The target is dTDP-4-dehydrorhamnose 3,5-epimerase.

Target sequence: MQVIATSIPDVLILAPKVFGDARGFFLESFNAQTFKASTGLDVQFVQDNHSRSGRGVLRGLHYQLHQPQGKLVRVVQGEVFDVAVDMRRQSPTFGQWAGAHLSADNQRQLWVPPGFAHGFVVLSDTADFLYKTTDYYAPQHEACLQWNDPTVGVDWPLATPPSLSAKDQQGLSWSDAPKFD

Starting binder sequence: SRRQIRAVRRIRRALRREAQATIRRYLEKVDRGEEESPAGRRLAAEIAVLQRLLAAATRELPRLEREAAQ

Co-folded model of the target and the binder:
Amino acid sequence: MQVIATSIPDVLILAPKVFGDARGFFLESFNAQTFKASTGLDVQFVQDNHSRSGRGVLRGLHYQLHQPQGKLVRVVQGEVFDVAVDMRRQSPTFGQWAGAHLSADNQRQLWVPPGFAHGFVVLSDTADFLYKTTDYYAPQHEACLQWNDPTVGVDWPLATPPSLSAKDQQGLSWSDAPKFD
Amino acid sequence: SRRQIRAVRRIRRALRREAQATIRRYLEKVDRGEEESPAGRRLAAEIAVLQRLLAAATRELPRLEREAAQ
Repeated sequence: MQVIATSIPDVLILAPKVFGDARGFFLESFNAQTFKASTGLDVQFVQDNHSRSGRGVLRGLHYQLHQPQGKLVRVVQGEVFDVAVDMRRQSPTFGQWAGAHLSADNQRQLWVPPGFAHGFVVLSDTADFLYKTTDYYAPQHEACLQWNDPTVGVDWPLATPPSLSAKDQQGLSWSDAPKFD
Repeated sequence: SRRQIRAVRRIRRALRREAQATIRRYLEKVDRGEEESPAGRRLAAEIAVLQRLLAAATRELPRLEREAAQ
């Protein structure tokens, strides 16, 4: 498995080995020994989530200020642009964002550490978005950073405005969004 | 000054766009098994430089913001 840096050193692209031919493929989508050996991270994933969303749907930018989640993200059908924003005040990359195209075709994964706001936009007709988390969903600790905050300046690959939930439309500005200390 | 803050943010945005383009080119090398070629190694080195420059710009913003608030 290859580990590729993003513009934020703590946000990692993972490229698993894929075996196959024109009839199909096999990969180890997750192997805890390989993950630890390749990334140097000693984490336990405790929850897996799966969503399906249509073209132009944008979800995020979500984080839990308490019980913060690390996330290992992949797409099993379709394509998304996946984004992480560093919310940690003491970080050398505080306020930076990193993004990656994740698709069924490229089989790439993104590691989003605890302390990052996370979201994605669907670029295909539909996308099946799967991720593992290092801590449980805790809705009482949820926060949402505004997806298009001009200070953070995420460069979403959108030709038209995205579709968001009411909750995600009400994301906080960079200045108002709570940060990790 | 507020002018300095805007300039640093503009530079940081430009550096981030360059990093993303460089990473995309590097990923193309990885897809071909060429990440250890001279071109692949050069792209990896560029990514590391861009990461350091982005971190430096990020460290300057709190100082400039404190000065502007005085």

All structures and changes in binding described here were predicted by computation, and none was measured.

## Variant 1: A55->R + P62->K

A55->R + P62->K scored far above the starting design. On binder helix 2, R55 stayed against target P92, as the alanine had. P62 had made no lasting contact, whereas K62 lay against target F94 and hydrogen-bonded to the backbone of R89 and S91. Binder R12 also gained a bond to the F94 backbone. Lysine can reach exposed loop carbonyls, and removing proline may have helped the helix, but the two substitutions were not tested separately. Both entered the reference, the best design so far.

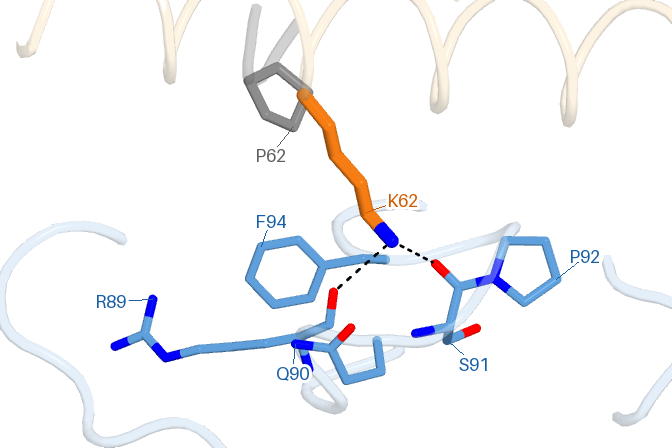
P62->K beside target R89, S91 and F94, with the old side chain gray, the new one orange and target residues blue. These views use one predicted model apiece and draw its polar contacts as dashes; a bond that most other predictions lack is treated as absent in the text.

## Variant 2: I23->T

I23->T was computed to be strongly unfavorable. I23, on binder helix 1, had rested against target T6, and with threonine no reliable binding mode emerged. A smaller, more polar side chain probably could not supply the same nonpolar contact.

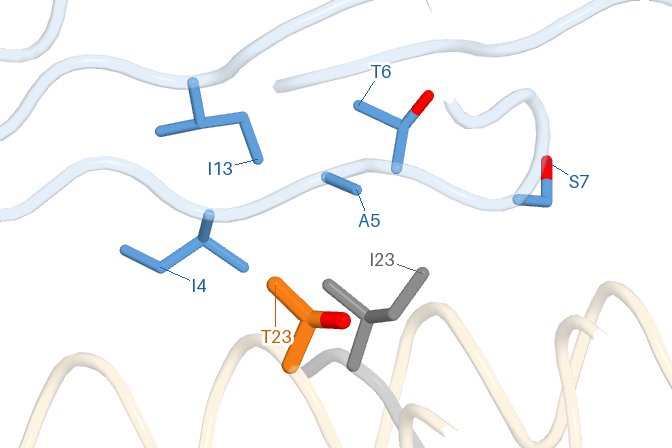
I23->T near target I4, T6 and S7.

## Variant 3: L54->I

L54->I scored far below the reference. L54, on binder helix 2, had touched target Q96 and hydrogen-bonded to it through its own backbone. The isoleucine variant could not be placed with confidence. Because the two residues are isomers, shape is the likely cause: branching next to the backbone may fit poorly here.

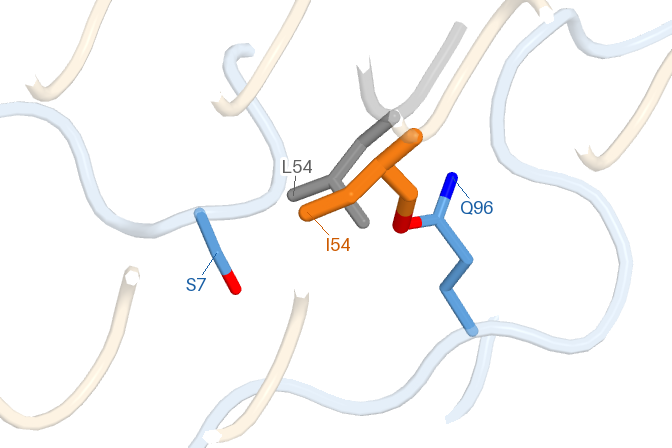
L54->I beside target S7 and Q96.

## Variant 4: V30->L + D31->E

V30->L + D31->E was predicted to destabilize the complex. Late in binder helix 1, L30 added target I4 to the valine's contact with Q2, and E31 kept the salt bridge to target R108. However, binder loop residue E35 lost its hydrogen bond to Q2. The longer side chains may have disturbed this edge of the interface.

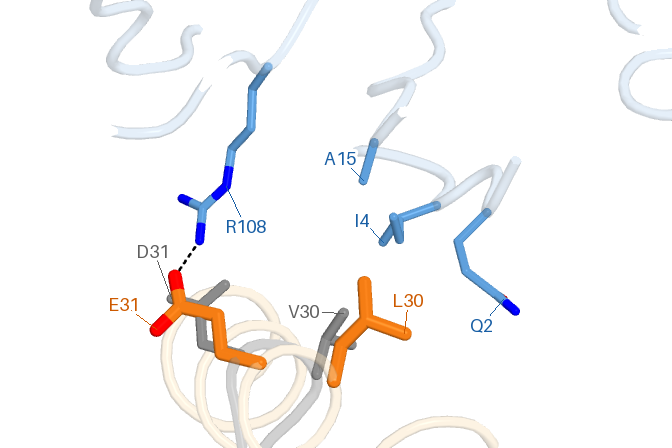
V30->L + D31->E near target Q2, I4 and R108.

## Variant 5: R16->H + T58->L

R16->H + T58->L was predicted to be highly damaging. H16, on binder helix 1, stayed against target W97 and traded a hydrogen bond to the G153 backbone for bonds to S7 and the W97 backbone. On helix 2, L58 still touched target T93 and F94 but lost P92 and, lacking a hydroxyl, the bond to Q96. Binder L54 also left Q96, and binder R17 lost its salt bridge to target D155. The losses around Q96 are a plausible cause, though neither substitution was isolated.

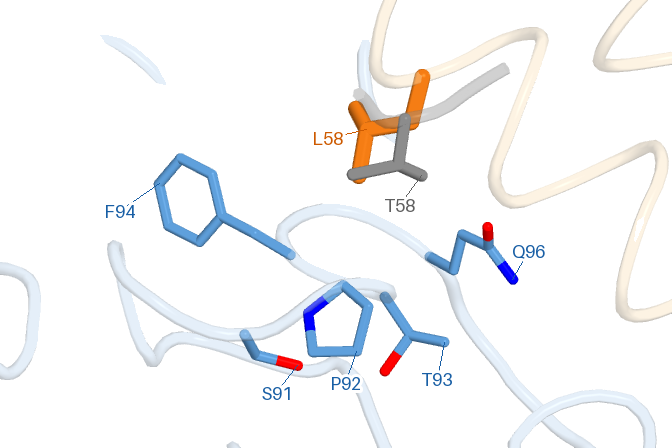
T58->L among target P92, T93, F94 and Q96.

## Variant 6: E35->H + T58->W

E35->H + T58->W fell far below the reference. Binder E35 had hydrogen-bonded to target Q2, while T58 had sat against target P92, T93 and F94 and bonded to Q96. The variant's placement was uncertain. An indole may be too large for the threonine's site, although the histidine could also have contributed.

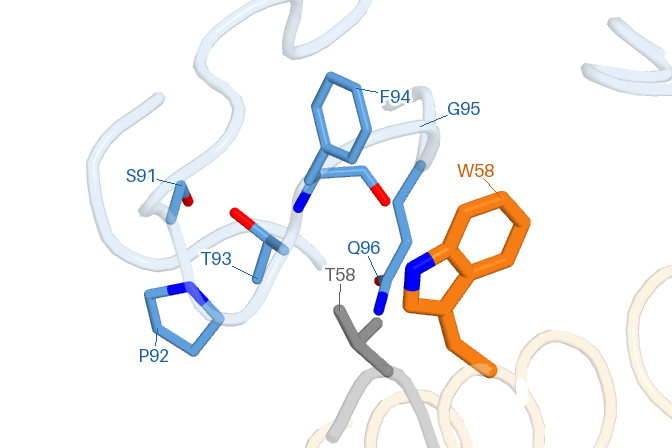
T58->W beside target residues S91 to Q96.

## Variant 7: D31->N + L54->W

D31->N + L54->W was computed to be very unfavorable. No dependable complex was modelled. Asparagine removed the charge that binder D31 had paired with target R108, and tryptophan put a broad ring where leucine had met target Q96. Either could account for the result.

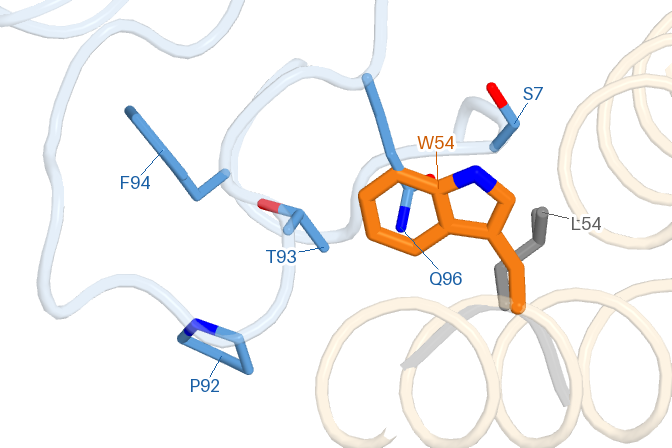
L54->W near target S7, F94 and Q96, with the variant laid onto the earlier design's pose.

## Variant 8: R17->E + A19->E

R17->E + A19->E scored well below the reference, by a large margin. On binder helix 1, R17 had formed a salt bridge with target D155, and A19 had only grazed target S7. The variant had no well-defined position on the target. E17 may have been repelled by D155, and E19 may have crowded S7.

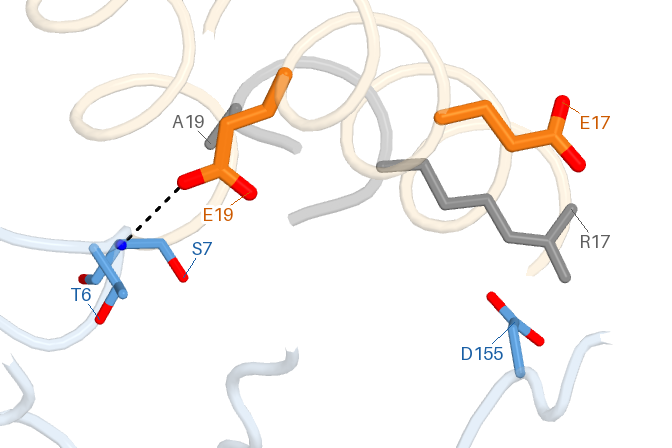
R17->E + A19->E near target T6, S7 and D155.

## Variant 9: R16->K

R16->K was predicted to destabilize the complex severely. Lysine kept the charge and the contact with target W97, but bonded to the backbone of W97 instead of G153. Other contacts shifted: binder R12 and L54 lost their hydrogen bonds to target F94 and Q96, and binder Q51 left target P9. New contacts with target Q2, A5 and S7 apparently did not compensate. Even this conservative exchange seems to have altered how both helices sat.

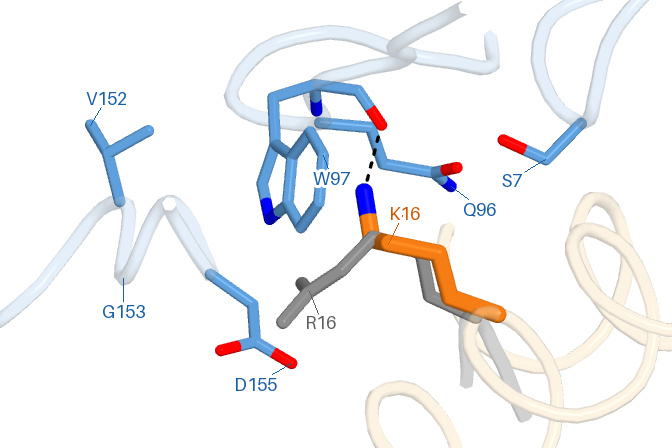
R16->K near target W97 and G153.

## Variant 10: L27->F + L54->R

L27->F + L54->R was predicted to be very damaging. Binder L27 had lain against target I4 and R108, and L54 against target Q96. With both leucines replaced, the binding mode was unresolved. A rigid ring at 27 or a long, charged side chain at 54 could each have fitted poorly.

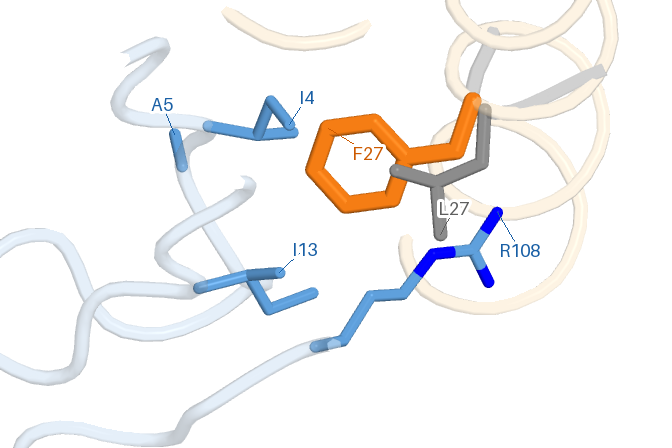
L27->F near target I4, I13 and R108, with the variant laid onto the earlier design's pose.

## Variant 11: Q20->L + L27->E

Q20->L + L27->E was predicted to be tolerated, scoring about level with the reference. On binder helix 1, L20 met target W97 as glutamine had. E27 kept the contact with target I4 and formed a salt bridge with R108, which may have offset the loss of hydrophobic surface. Neither substitution was carried forward.

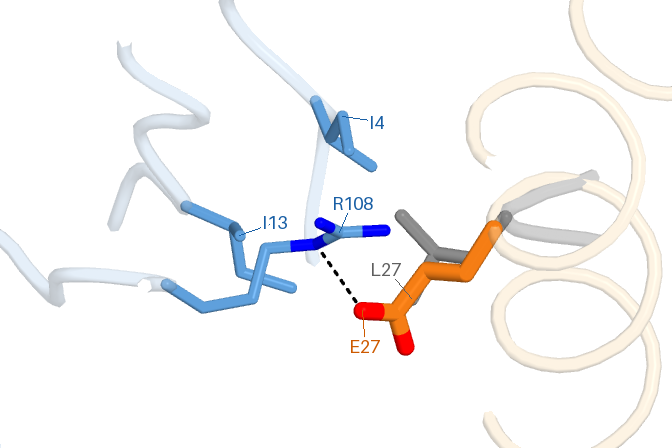
L27->E beside target I4, I13 and R108.

## Variant 12: L27->Y

L27->Y scored far below the reference. Leucine had fitted against target I4 and R108, but the tyrosine variant could not be positioned reliably. Together with the phenylalanine and glutamate results, this suggests that binder position 27 accommodates a flexible, medium-sized side chain more readily than an aromatic ring.

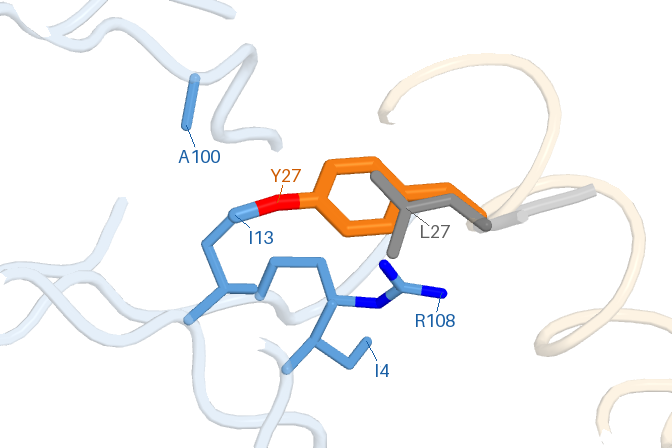
L27->Y near target I4, I13 and R108.

## Variant 13: R12->V

R12->V was computed to be highly unfavorable. R12, on binder helix 1, had hydrogen-bonded to the target F94 backbone and leaned on Q96. Valine, short and without a side-chain donor, made no persistent contact. Binder T58 also lost target P92 and F94, so the arginine may have helped hold helix 2 against that loop.

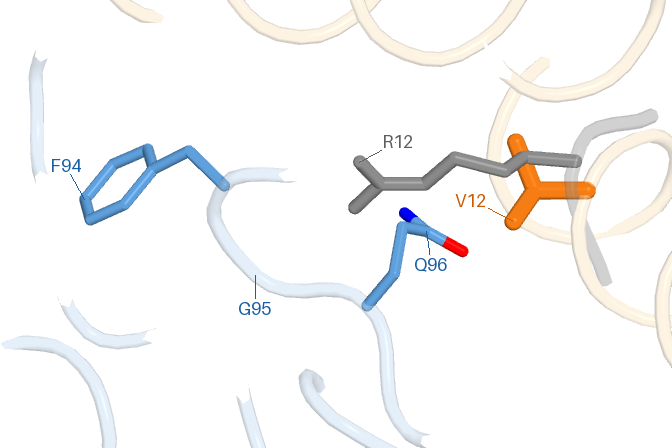
R12->V near target F94, G95 and Q96.

## Variant 14: Y26->T

Y26->T was predicted to be advantageous. Y26, on binder helix 1, had rested against target I4, which threonine only brushed. The contacts do not explain the improvement, though the ring was evidently dispensable. This variant became the reference.

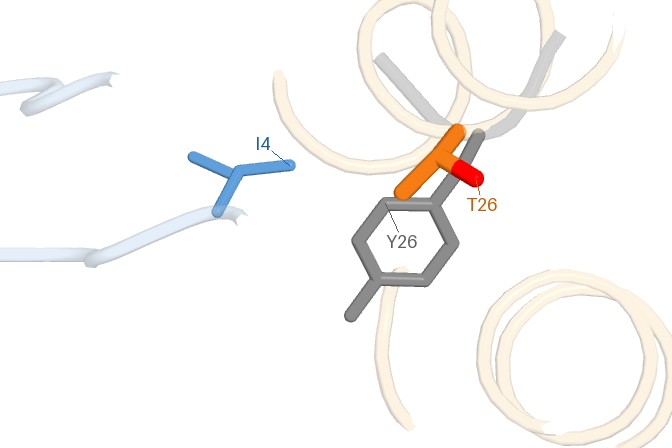
Y26->T beside target I4.

## Variant 15: I23->N + L27->Y

I23->N + L27->Y scored far below the new reference. The binder adopted a different pose. I23 had touched target T6, whereas N23 lay against W97 and bonded to its backbone. L27 had contacted target I4, I13 and R108, whereas Y27 met F81 and W97. As in earlier variants, polarity at 23 or a ring at 27 seemed incompatible with the original seating.

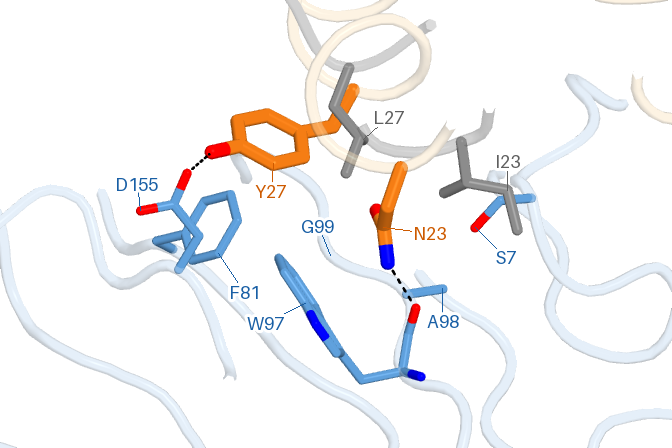
I23->N + L27->Y near target F81 and W97, with the old binder laid onto the new pose.

## Variant 16: K62->D

K62->D was predicted to destabilize the complex greatly. The short, acidic aspartate kept neither the lysine's bonds to the target R89 and S91 backbone nor its contact with F94. Binder R12 gained a bond to the target T151 backbone but left Q96, while binder Q20 and T58 lost target W97 and P92, respectively. The result supports a role for lysine as a donor to the loop carbonyls, which a carboxylate would tend to repel.

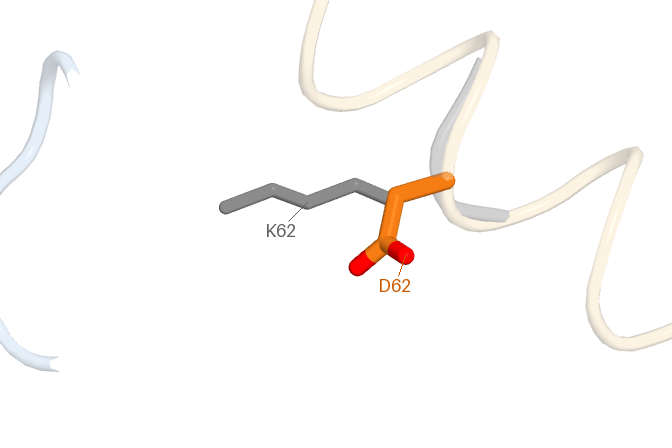
K62->D, with the old binder laid onto the new pose and no target residue close enough to draw.

## Variant 17: R16->Q + L54->M

R16->Q + L54->M was predicted to stabilize the complex. Binder Q16 kept the contact with target W97 and added hydrogen bonds to its backbone and to S7. M54 gave up the leucine's backbone bond to target Q96 but touched both Q96 and S7, perhaps because an unbranched side chain could adapt to the space. Binder R17 lost its salt bridge to target D155, which was therefore not essential. Both substitutions entered the reference.

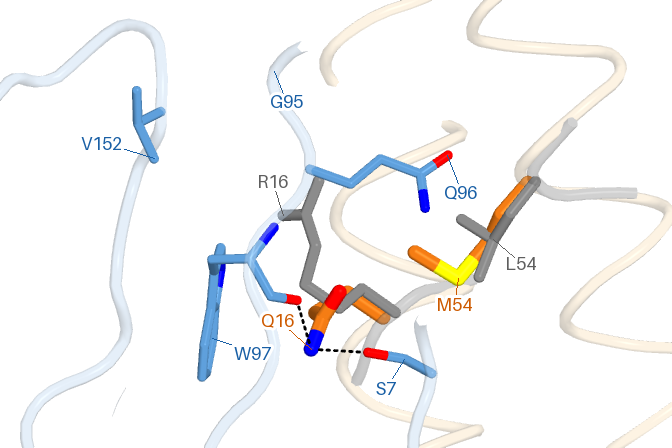
R16->Q + L54->M near target S7, Q96 and W97.

## Variant 18: Q16->R + R59->A

Q16->R + R59->A was computed to be roughly neutral. Binder R16 still touched target W97 but lacked the glutamine's two hydrogen bonds, and binder Q20 lost W97. Position 59, on helix 2, made no lasting contact with either side chain. This hints that M54 mattered more than Q16 in the preceding gain, although R59->A could have masked a loss. The reference was retained.

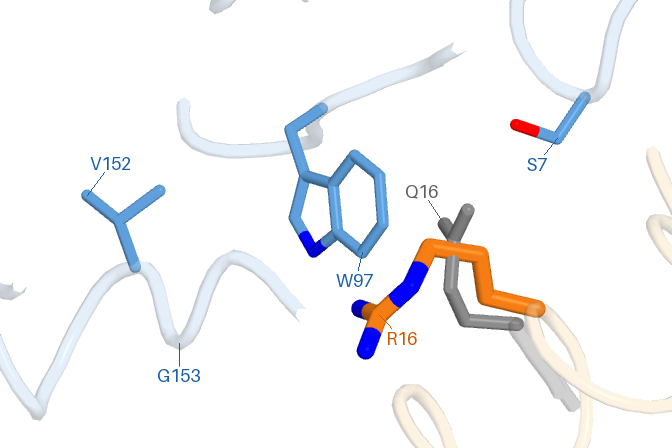
Q16->R near target S7, W97 and G153.

## The resulting design

The best design was variant 17, carrying R16->Q + Y26->T + L54->M + A55->R + P62->K. It scored far above the start, and its interface was predicted with confidence.

Final binder sequence: SRRQIRAVRRIRRALQREAQATIRRTLEKVDRGEEESPAGRRLAAEIAVLQRLMRAATRELKRLEREAAQ

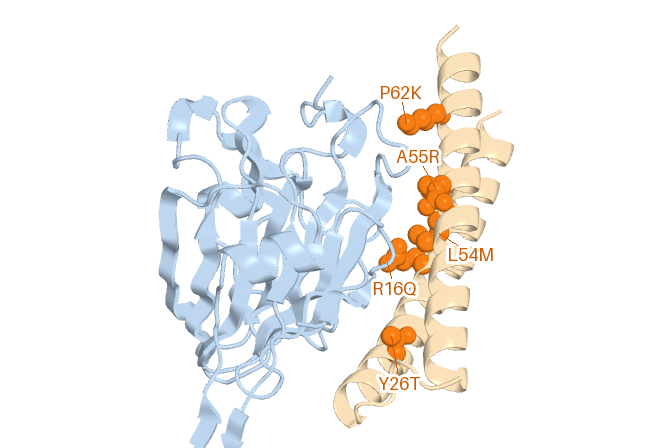
The final complex, with the target pale blue, the binder pale orange and side chains that differ from the start shown as orange spheres.

## What the target wants

The predictions favor long hydrogen-bond donors at the target loop from R89 to F94: binder K62 for the R89 and S91 backbone, and R12 for the F94 backbone. Nearby, they favor a small hydroxyl-bearing T58 against target T93, F94 and Q96, and methionine or leucine at binder position 54 beside Q96. Binder R55 covered target P92 and T93, and Q51 bonded to the target T6 backbone, though neither was tested alone.

Along helix 1, the predictions favor nonpolar I23 against target T6, a flexible, medium-sized residue at 27 against target I4 and R108, and threonine over tyrosine at 26. Glutamine or arginine served at 16 beside target W97. The best design also kept binder D31 paired with target R108, and binder E35 bonded to target Q2.

The single substitutions to avoid, by these predictions, are valine at binder position 12, lysine at 16, threonine at 23, tyrosine at 27, isoleucine at 54 and aspartate at 62. Bulkier residues at 58, tryptophan or arginine at 54, and glutamates at 17 and 19 are also suspect, but were tested only in pairs.